The binder covers one flank of an HMA domain-containing protein from Flavobacteriaceae: an exposed strand edge, a mostly hydrophobic patch where the sheet meets a helix, and a nearby loop. The binder is a nanobody of 125 residues. Every structure and every effect on binding described here comes from computational prediction, with nothing measured at the bench.

Target: MCFLDLTFQEYFKTNPMKLSLAKIPVQNRFCRKCSSQIKSELLKIQDITNVNLYPTDSLVVFSFIKANELSVALNILTALGYPPQGDRVNAKFISPICSCF

Starting nanobody: DVQLVESGGGLVQPGGSLRLSCAASGFTIRKYLAGWFRQAPGKEREFIGAIGPGTLVTYYAVSEKGRFTISRDNSKNTLYLQMNSLRPEDTAVYYCAANRIPSGNSDSEEDYDYWGQGTLVTVSS

Co-folded model of the target and the binder:
């Protein structure tokens, strides 16, 4: 770690302990192009980081700190047409933002 | 008559794998936030991860670095913890817990209403 990384380390000192990793299988398919749009929307949420999308698995993964940040992320995914698997909302009646298919 | 019973603990070598089970009775585990905690000797109980009510959404304390996977089998009313790449520092009593009032992703033990009695996992050569 070089000297310029001290600001990065100070950031983690202010938010050090409570990172959790969420794994969210979603009901609709998305493609690689649409992954960037979904990621951009998720990164607007405070303290959501390390967003990775896996189109082959219809899987959304990210780190979060507080419970309501995860809840906001799930609501945004549902609004974009990607309700979590197991959710009572039937994805067949929700238009996902992805038009690749 | 709500009960959670953990099983599957035991002695395992470093690098090994173990799957813990948590059988729920008296309630439907799918309707609850359900999770795993552990307590090493002389340490406070720590959160491992949880699975949300009604969904397959899971979340984990980042310190586990992806070695643990939580799943739920609704037909057996059972919660699972799959542990891989075990290390001696994973030695602890493992507890499952459930939260009657869904909060989505609580990582504090005070937010869980029901607890099992624990199962011991020992990782040693």
């Amino acid at each position: 770690m070089c000297f310029l990384d001290l600001t990065f380390q100070e950031y983690f000192k202010t938010n050090p302990m409570k990172l959790s990793l969420a794994k969210i299988p979603v009901q609709n398919r998305f493609c690689r192009k649409c992954s960037s749009q979904i990621k951009s929307e998720l990164l607007k949420i405070q303290d959501i980081t390390n967003v990775n999308l896996y189109p082959t698995d219809s899987l959304v993964v990210f780190s979060f700190i507080k419970a309501n940040e995860l809840s906001v992320a799930l609501n945004i995914l549902t609004a974009l047409g990607y309700p979590p698997q197991g959710d009572r909302v039937n994805a067949k009646f929700i238009s996902p933002i992805c038009s690749c298919f | 008559d709500v009960q959670l019973v953990e099983s599957g603990g035991g002695l395992v070598q470093p690098g090994g794998s173990l799957r813990l089970s948590c059988a729920a009775s008296g309630f439907t585990i799918r309707k609850y936030l359900a999770g795993w905690f552990r307590q090493a000797p002389g340490k406070e109980r720590e959160f491992i991860g949880a699975i949300g009510p009604g969904t397959l959404v899971t979340y984990y304390a980042v310190s586990e670095k992806g070695r643990f996977t939580i799943s739920r089998d609704n037909s057996k009313n059972t919660l699972y913890l799959q542990m891989n790449s075990l290390r001696p520092e994973d030695t602890a009593v493992y507890y499952c817990a459930a939260n009657r009032i869904p909060s989505g992703n609580s990582d504090s033990e005070e937010d869980y209403d029901y607890w099992g009695q624990g199962t011991l996992v020992t990782v040693s050569s």

Residues are numbered sequentially along each chain, without an antibody numbering scheme. In the starting model, the nanobody's CDR2 and the framework after it lie along the target's strand edge. Binder residues Thr58, Tyr60 and Val62 make backbone hydrogen bonds with target Lys23, Leu21 and Leu19, respectively, and binder Leu56 makes another with target Gln85. Binder Val57 and Tyr59 rest on hydrophobic side chains, while CDR3 reaches in through Asn105 and Asp107. Each candidate is built on, and compared with, the best design so far, called the template.

The first change is D107T in CDR3, and computed binding goes up sharply. Asp107 forms a salt bridge with target Lys18, whereas threonine only grazes target Ser20 and Phe64. The pose shifts, and binder Thr55 gains a contact with target Asp87. A small, neutral residue may let the nanobody settle in a way that outweighs the lost charge pair. This candidate becomes the template.

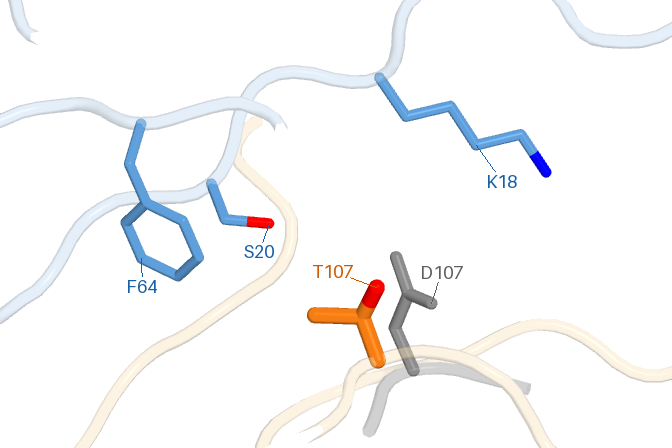
D107T beside target Lys18, Ser20 and Phe64, with the old side chain gray, the new one orange and target residues blue. Dashes in these pictures mark polar contacts in a single prediction; a bond that most other predictions lack is treated as absent in the text.

With T58E in CDR2, computed binding goes down steeply. Thr58 pairs its backbone with target Lys23, and the glutamate variant has no reliable pose. An acid near a lysine looks attractive, but threonine favors an extended backbone, which may matter more along this strand edge.

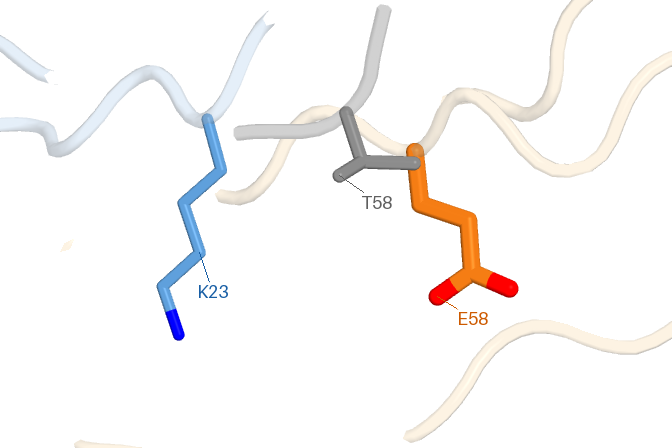
T58E next to target Lys23.

Combining T55Y+T107L sends computed binding far down. In the template, Thr55 in CDR2 sits against target Pro84 and Asp87, and Thr107 lightly touches target Ser20 and Phe64. Both replacements add bulk, but without a dependable model of the complex, neither can be singled out.

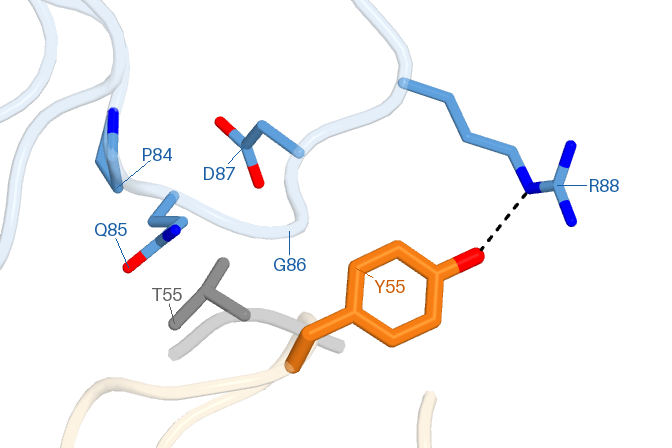
T55Y by the target loop from Pro84 to Arg88.

Next comes L56V+T58I, both in CDR2, and computed binding drops a long way. Leu56 lies against target Pro25 and Gln85, and both original residues make backbone hydrogen bonds to the target. Valine and isoleucine generally suit strands, yet this candidate cannot be placed with confidence, so strand preference alone seems insufficient.

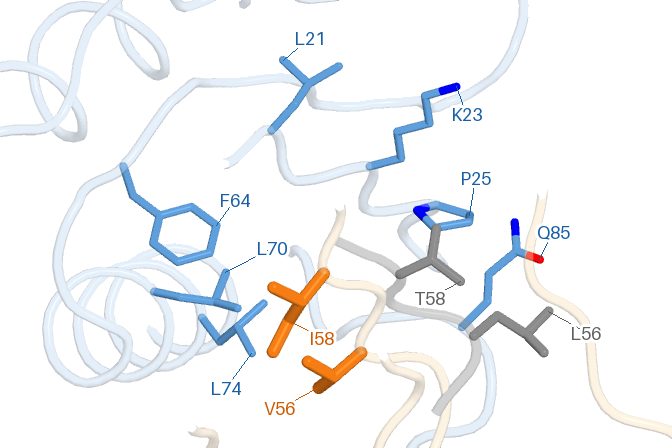
L56V+T58I laid onto the template's pose, near target Lys23, Pro25 and Gln85.

T55N also takes computed binding down sharply. Threonine's contacts with target Pro84 and Asp87 give way to an uncertain pose. Asparagine is polar too, but lacks the branched shape and methyl group that may fit against the proline ring.

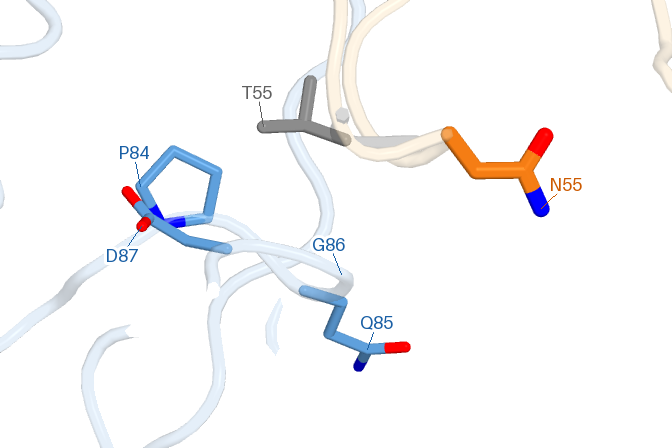
T55N laid onto the template's pose, beside target Pro84, Gln85, Gly86 and Asp87.

In CDR3, S106R makes computed binding fall heavily. Ser106 only brushes target Ala67, and no trustworthy pose emerges with arginine. A long, positively charged side chain may be hard to accommodate beside this largely nonpolar patch.

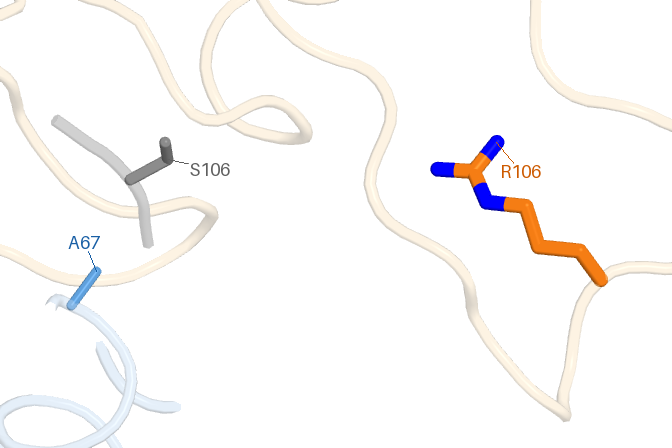
S106R laid onto the template's pose, near target Ala67.

For Y59A+S106G, computed binding goes down by a wide margin. Tyr59 in CDR2 spans target Ala22, Phe64 and Leu70, and alanine removes that ring, while glycine could loosen CDR3 near target Ala67. The missing ring is a plausible cause, but the pose is uncertain and the two changes are not separated.

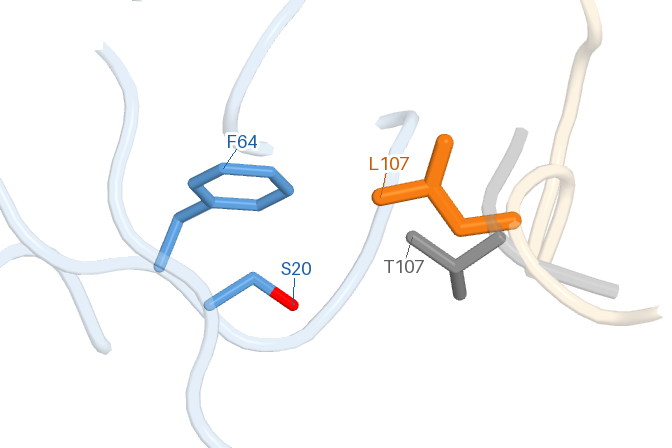
T107L near target Ser20 and Phe64.

That paired candidate is taken up again below, because the single change T107L precedes it in the series, and there too computed binding goes down sharply. Threonine's light contact with target Ser20 and Phe64 becomes firmer packing of leucine on Phe64, so the contacts do not explain the loss. With both aspartate and leucine faring poorly, position 107 seems to prefer something small and neutral. This change alone could also account for the T55Y+T107L result.

Y59A+S106G, with its large fall in computed binding, is then set aside as well, and the template still carries only D107T.

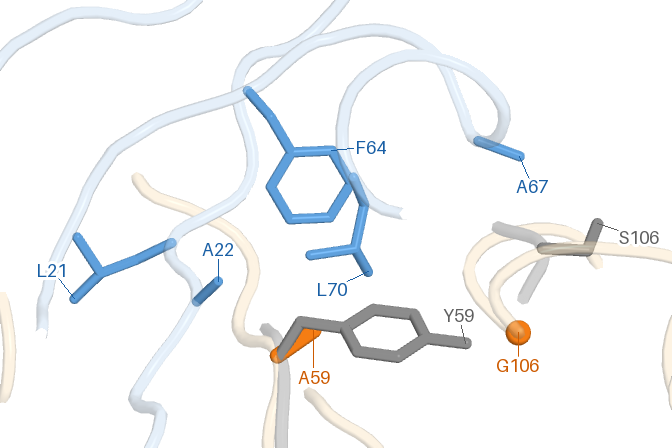
Y59A+S106G with target Ala22, Phe64, Ala67 and Leu70.

With G52L in CDR2, computed binding goes up. Glycine has no steady contact with the target, while leucine just reaches Leu70 and Leu74 on the target helix. Binder Asn105 also gains packing against target Ala67 and a hydrogen bond to its backbone. Leucine may fill a hydrophobic gap and help seat CDR3. The template now carries D107T+G52L.

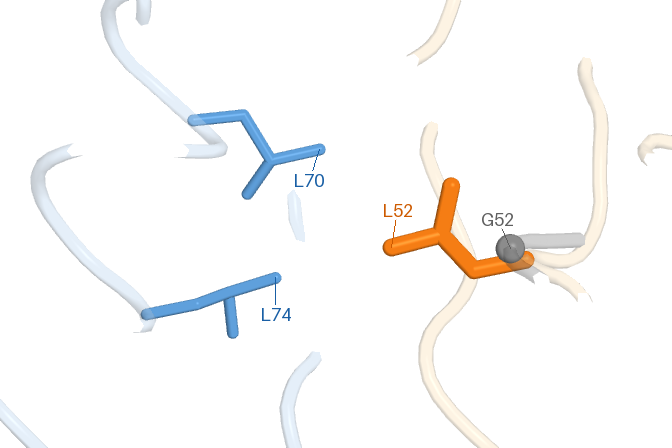
G52L facing target Leu70 and Leu74.

The CDR2 pair G54S+T58Y brings computed binding down steeply. Ser54 skims target Gly86 and Asp87 just as glycine does, and Tyr58 keeps the backbone hydrogen bond to target Lys23. These unchanged contacts leave the loss unexplained, and either change could be responsible.

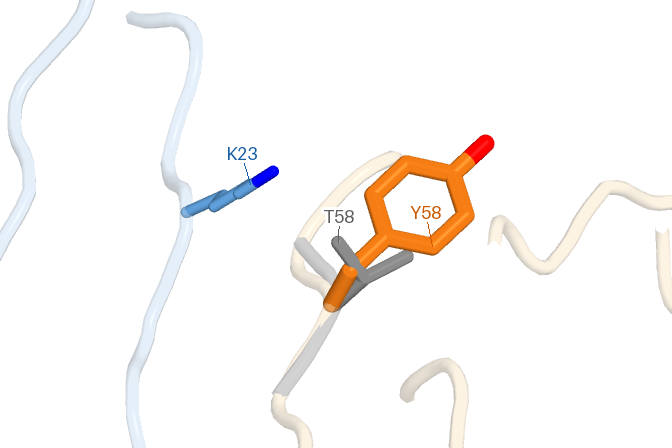
T58Y beside target Lys23.

After R30K in CDR1, computed binding holds about level. Arginine's faint contact with target Gly86 disappears with lysine, which keeps the positive charge. That contact appears to count for little, and the template retains Arg30.

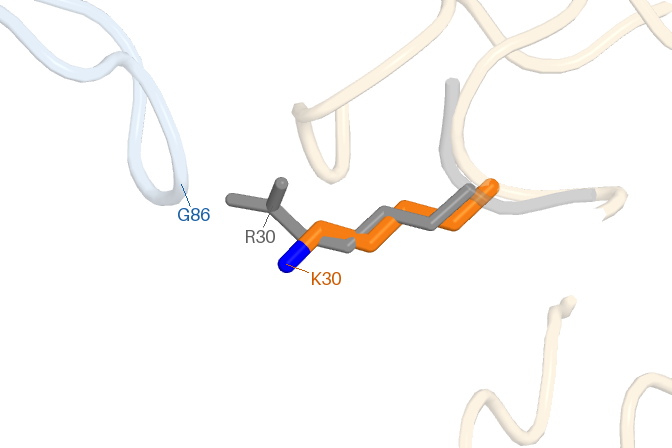
R30K near target Gly86.

V57M, in CDR2, drives computed binding far down. Valine nestles against target Ile24 and Pro84, whereas the methionine variant finds no convincing pose. Both residues are hydrophobic, so shape is the likely issue: this spot seems to suit a short, branched side chain.

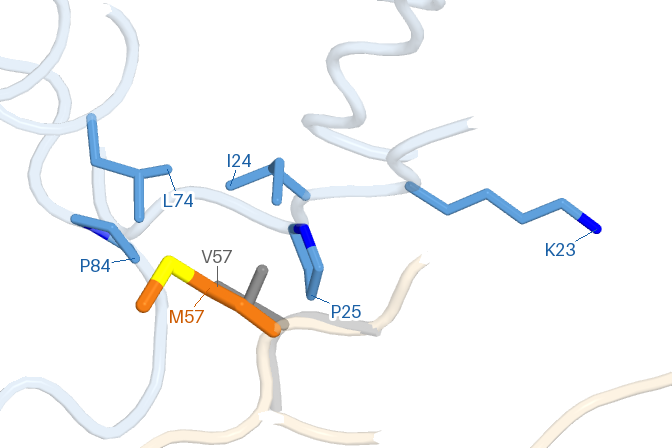
V57M among target Ile24, Pro25, Leu74 and Pro84.

When L33K+L52G is applied, computed binding goes down. Position 33 in CDR1 has no steady target contact with either side chain. Restoring Gly52 removes the light touch on target Leu70 and Leu74, and binder Asn105 loses its hold on target Ala67, although binder Thr55 gains packing on target Pro84. This mirrors G52L, so the reversal may be enough to explain it, leaving the effect of Lys33 unknown.

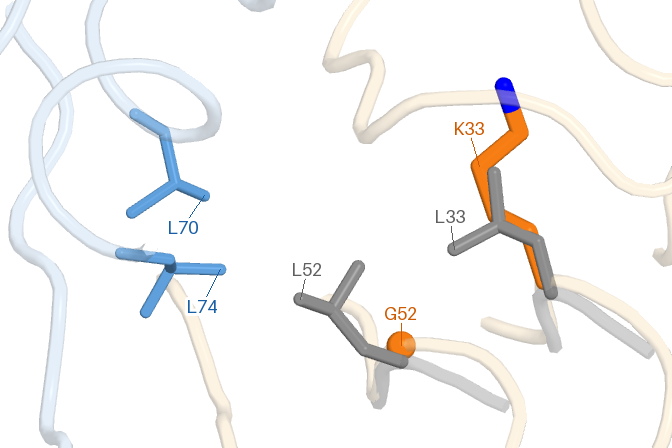
L33K+L52G with target Leu70 and Leu74.

On its own, L56V lowers computed binding sharply. Valine keeps both the packing on target Pro25 and Gln85 and the backbone hydrogen bond to Gln85, so the contacts offer no clear cause. Leucine's longer reach may give a better fit. The earlier L56V+T58I result therefore says little about isoleucine at 58.

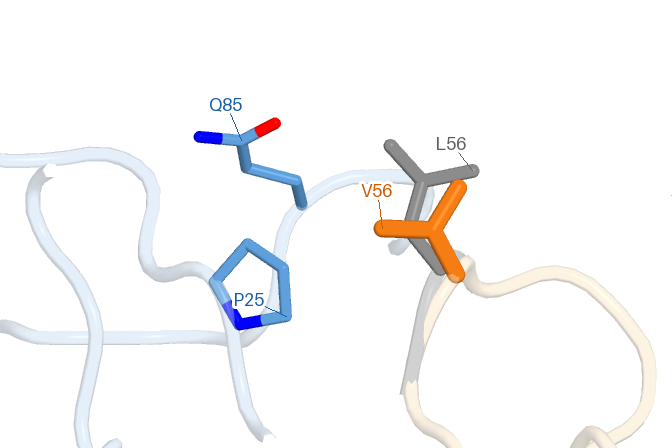
L56V against target Pro25 and Gln85.

With R30L+T58Y, computed binding falls a long way. Leu30 loses the slight contact with target Gly86, Tyr58 keeps its backbone bond to target Lys23, and binder Val57 gains packing on target Leu74. None of this accounts for so large a drop. Tyr58 is the common suspect in two poor candidates, though neither isolates it.

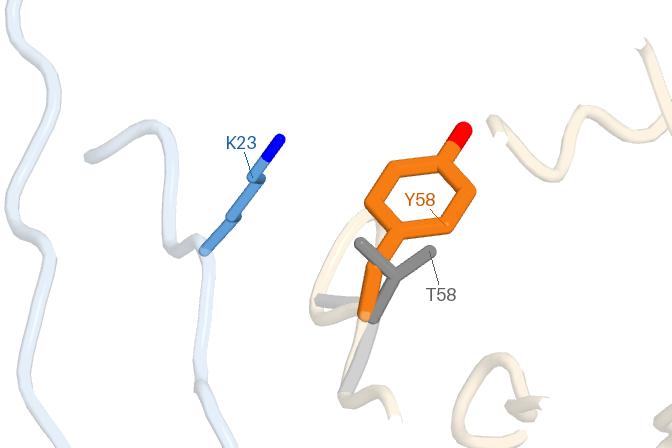
T58Y alongside target Lys23.

The CDR3 pair G104Y+N105A leaves computed binding essentially unchanged. Tyr104 adds packing on target Ser71, where glycine has no steady contact. Ala105 stays against target Ala67 but gives up asparagine's hydrogen bond there and its contact with target Leu70. Gain and loss may cancel, and the template stays as it is.

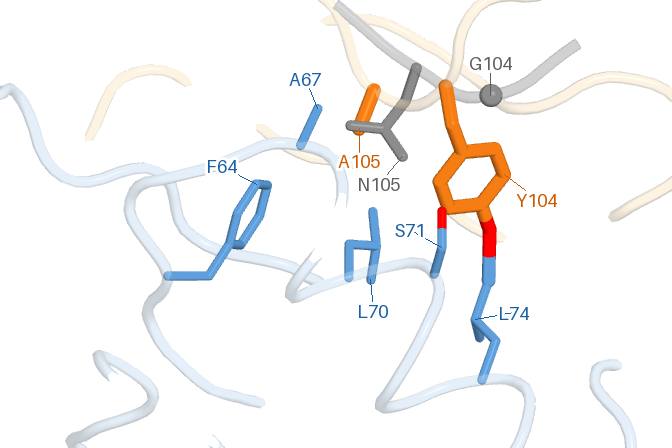
G104Y+N105A near target Ala67, Leu70 and Ser71.

For N105A+S106F, computed binding goes up. Here Ala105 lies against target Phe64, Ala67 and Leu70, and its own backbone hydrogen bonds to that of Ala67, replacing asparagine's bond. Phe106 grazes Ala67, where serine has no steady contact in the template. Binder Leu52 and Val57 both gain packing on target Leu70, suggesting a snugger fit on the helix, although binder Arg30 now sits near the like charge of target Arg88. Neither change is tested alone, so they share the credit, and both enter the template.

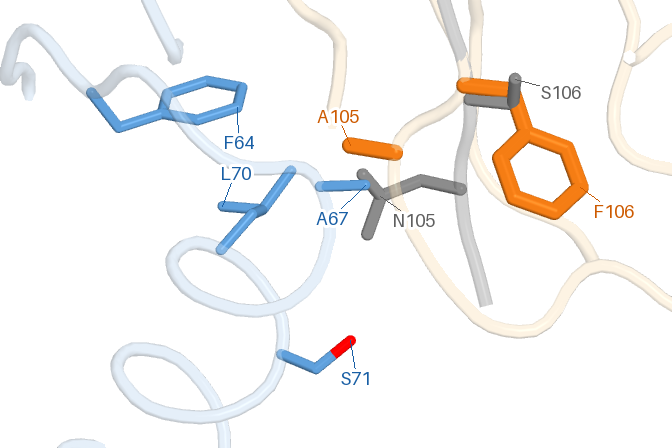
N105A+S106F with target Phe64, Ala67, Leu70 and Ser71.

Y59W moves computed binding down. Tryptophan touches the same target residues as tyrosine, Ala22, Phe64 and Leu70, but binder Leu52 and Val57 lose their packing on Leu70. The larger ring may prop the surfaces apart, which would also explain why binder Arg30 is no longer close to target Arg88. Tyr59 stays.

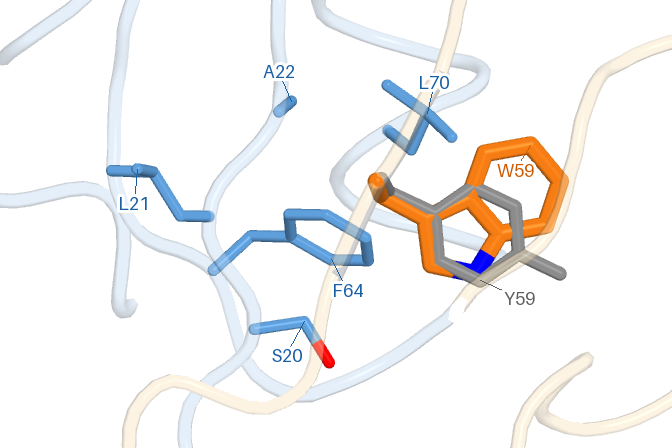
Y59W beside target Ala22, Phe64 and Leu70.

The best design overall carries G52L+N105A+S106F+D107T. Its computed binding is far above that of the start, and its interface is predicted with confidence.

Final nanobody: DVQLVESGGGLVQPGGSLRLSCAASGFTIRKYLAGWFRQAPGKEREFIGAILPGTLVTYYAVSEKGRFTISRDNSKNTLYLQMNSLRPEDTAVYYCAANRIPSGAFTSEEDYDYWGQGTLVTVSS

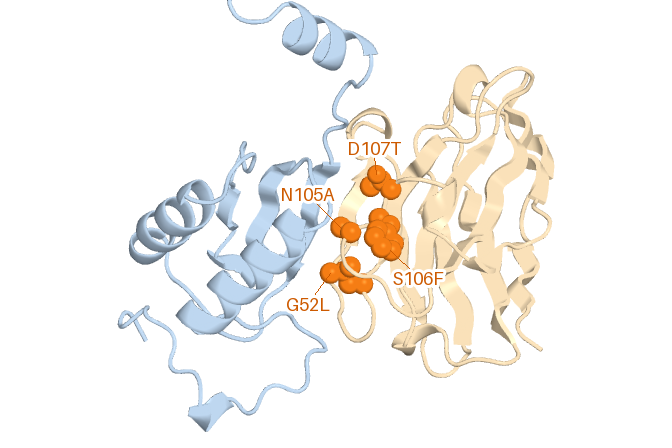
The final complex, with the target pale blue, the binder pale orange and side chains that differ from the start as orange spheres.

The predictions favor a binder that pairs its backbone with the target's strand edge through positions 58, 60 and 62, and with the target's Gln85 through position 56. Side chains along this stretch seem to need a close fit: threonine at 55 and 58, leucine at 56, valine at 57 and tyrosine at 59. Around target Phe64, Ala67 and Leu70, the models favor nonpolar coverage from binder Leu52 and the Ala105 and Phe106 pair, with a small, neutral threonine at 107 even at the cost of a salt bridge. They argue against glutamate at 58, arginine at 106, extra bulk at 57, 59 or 107, and even modest swaps at 55 and 56.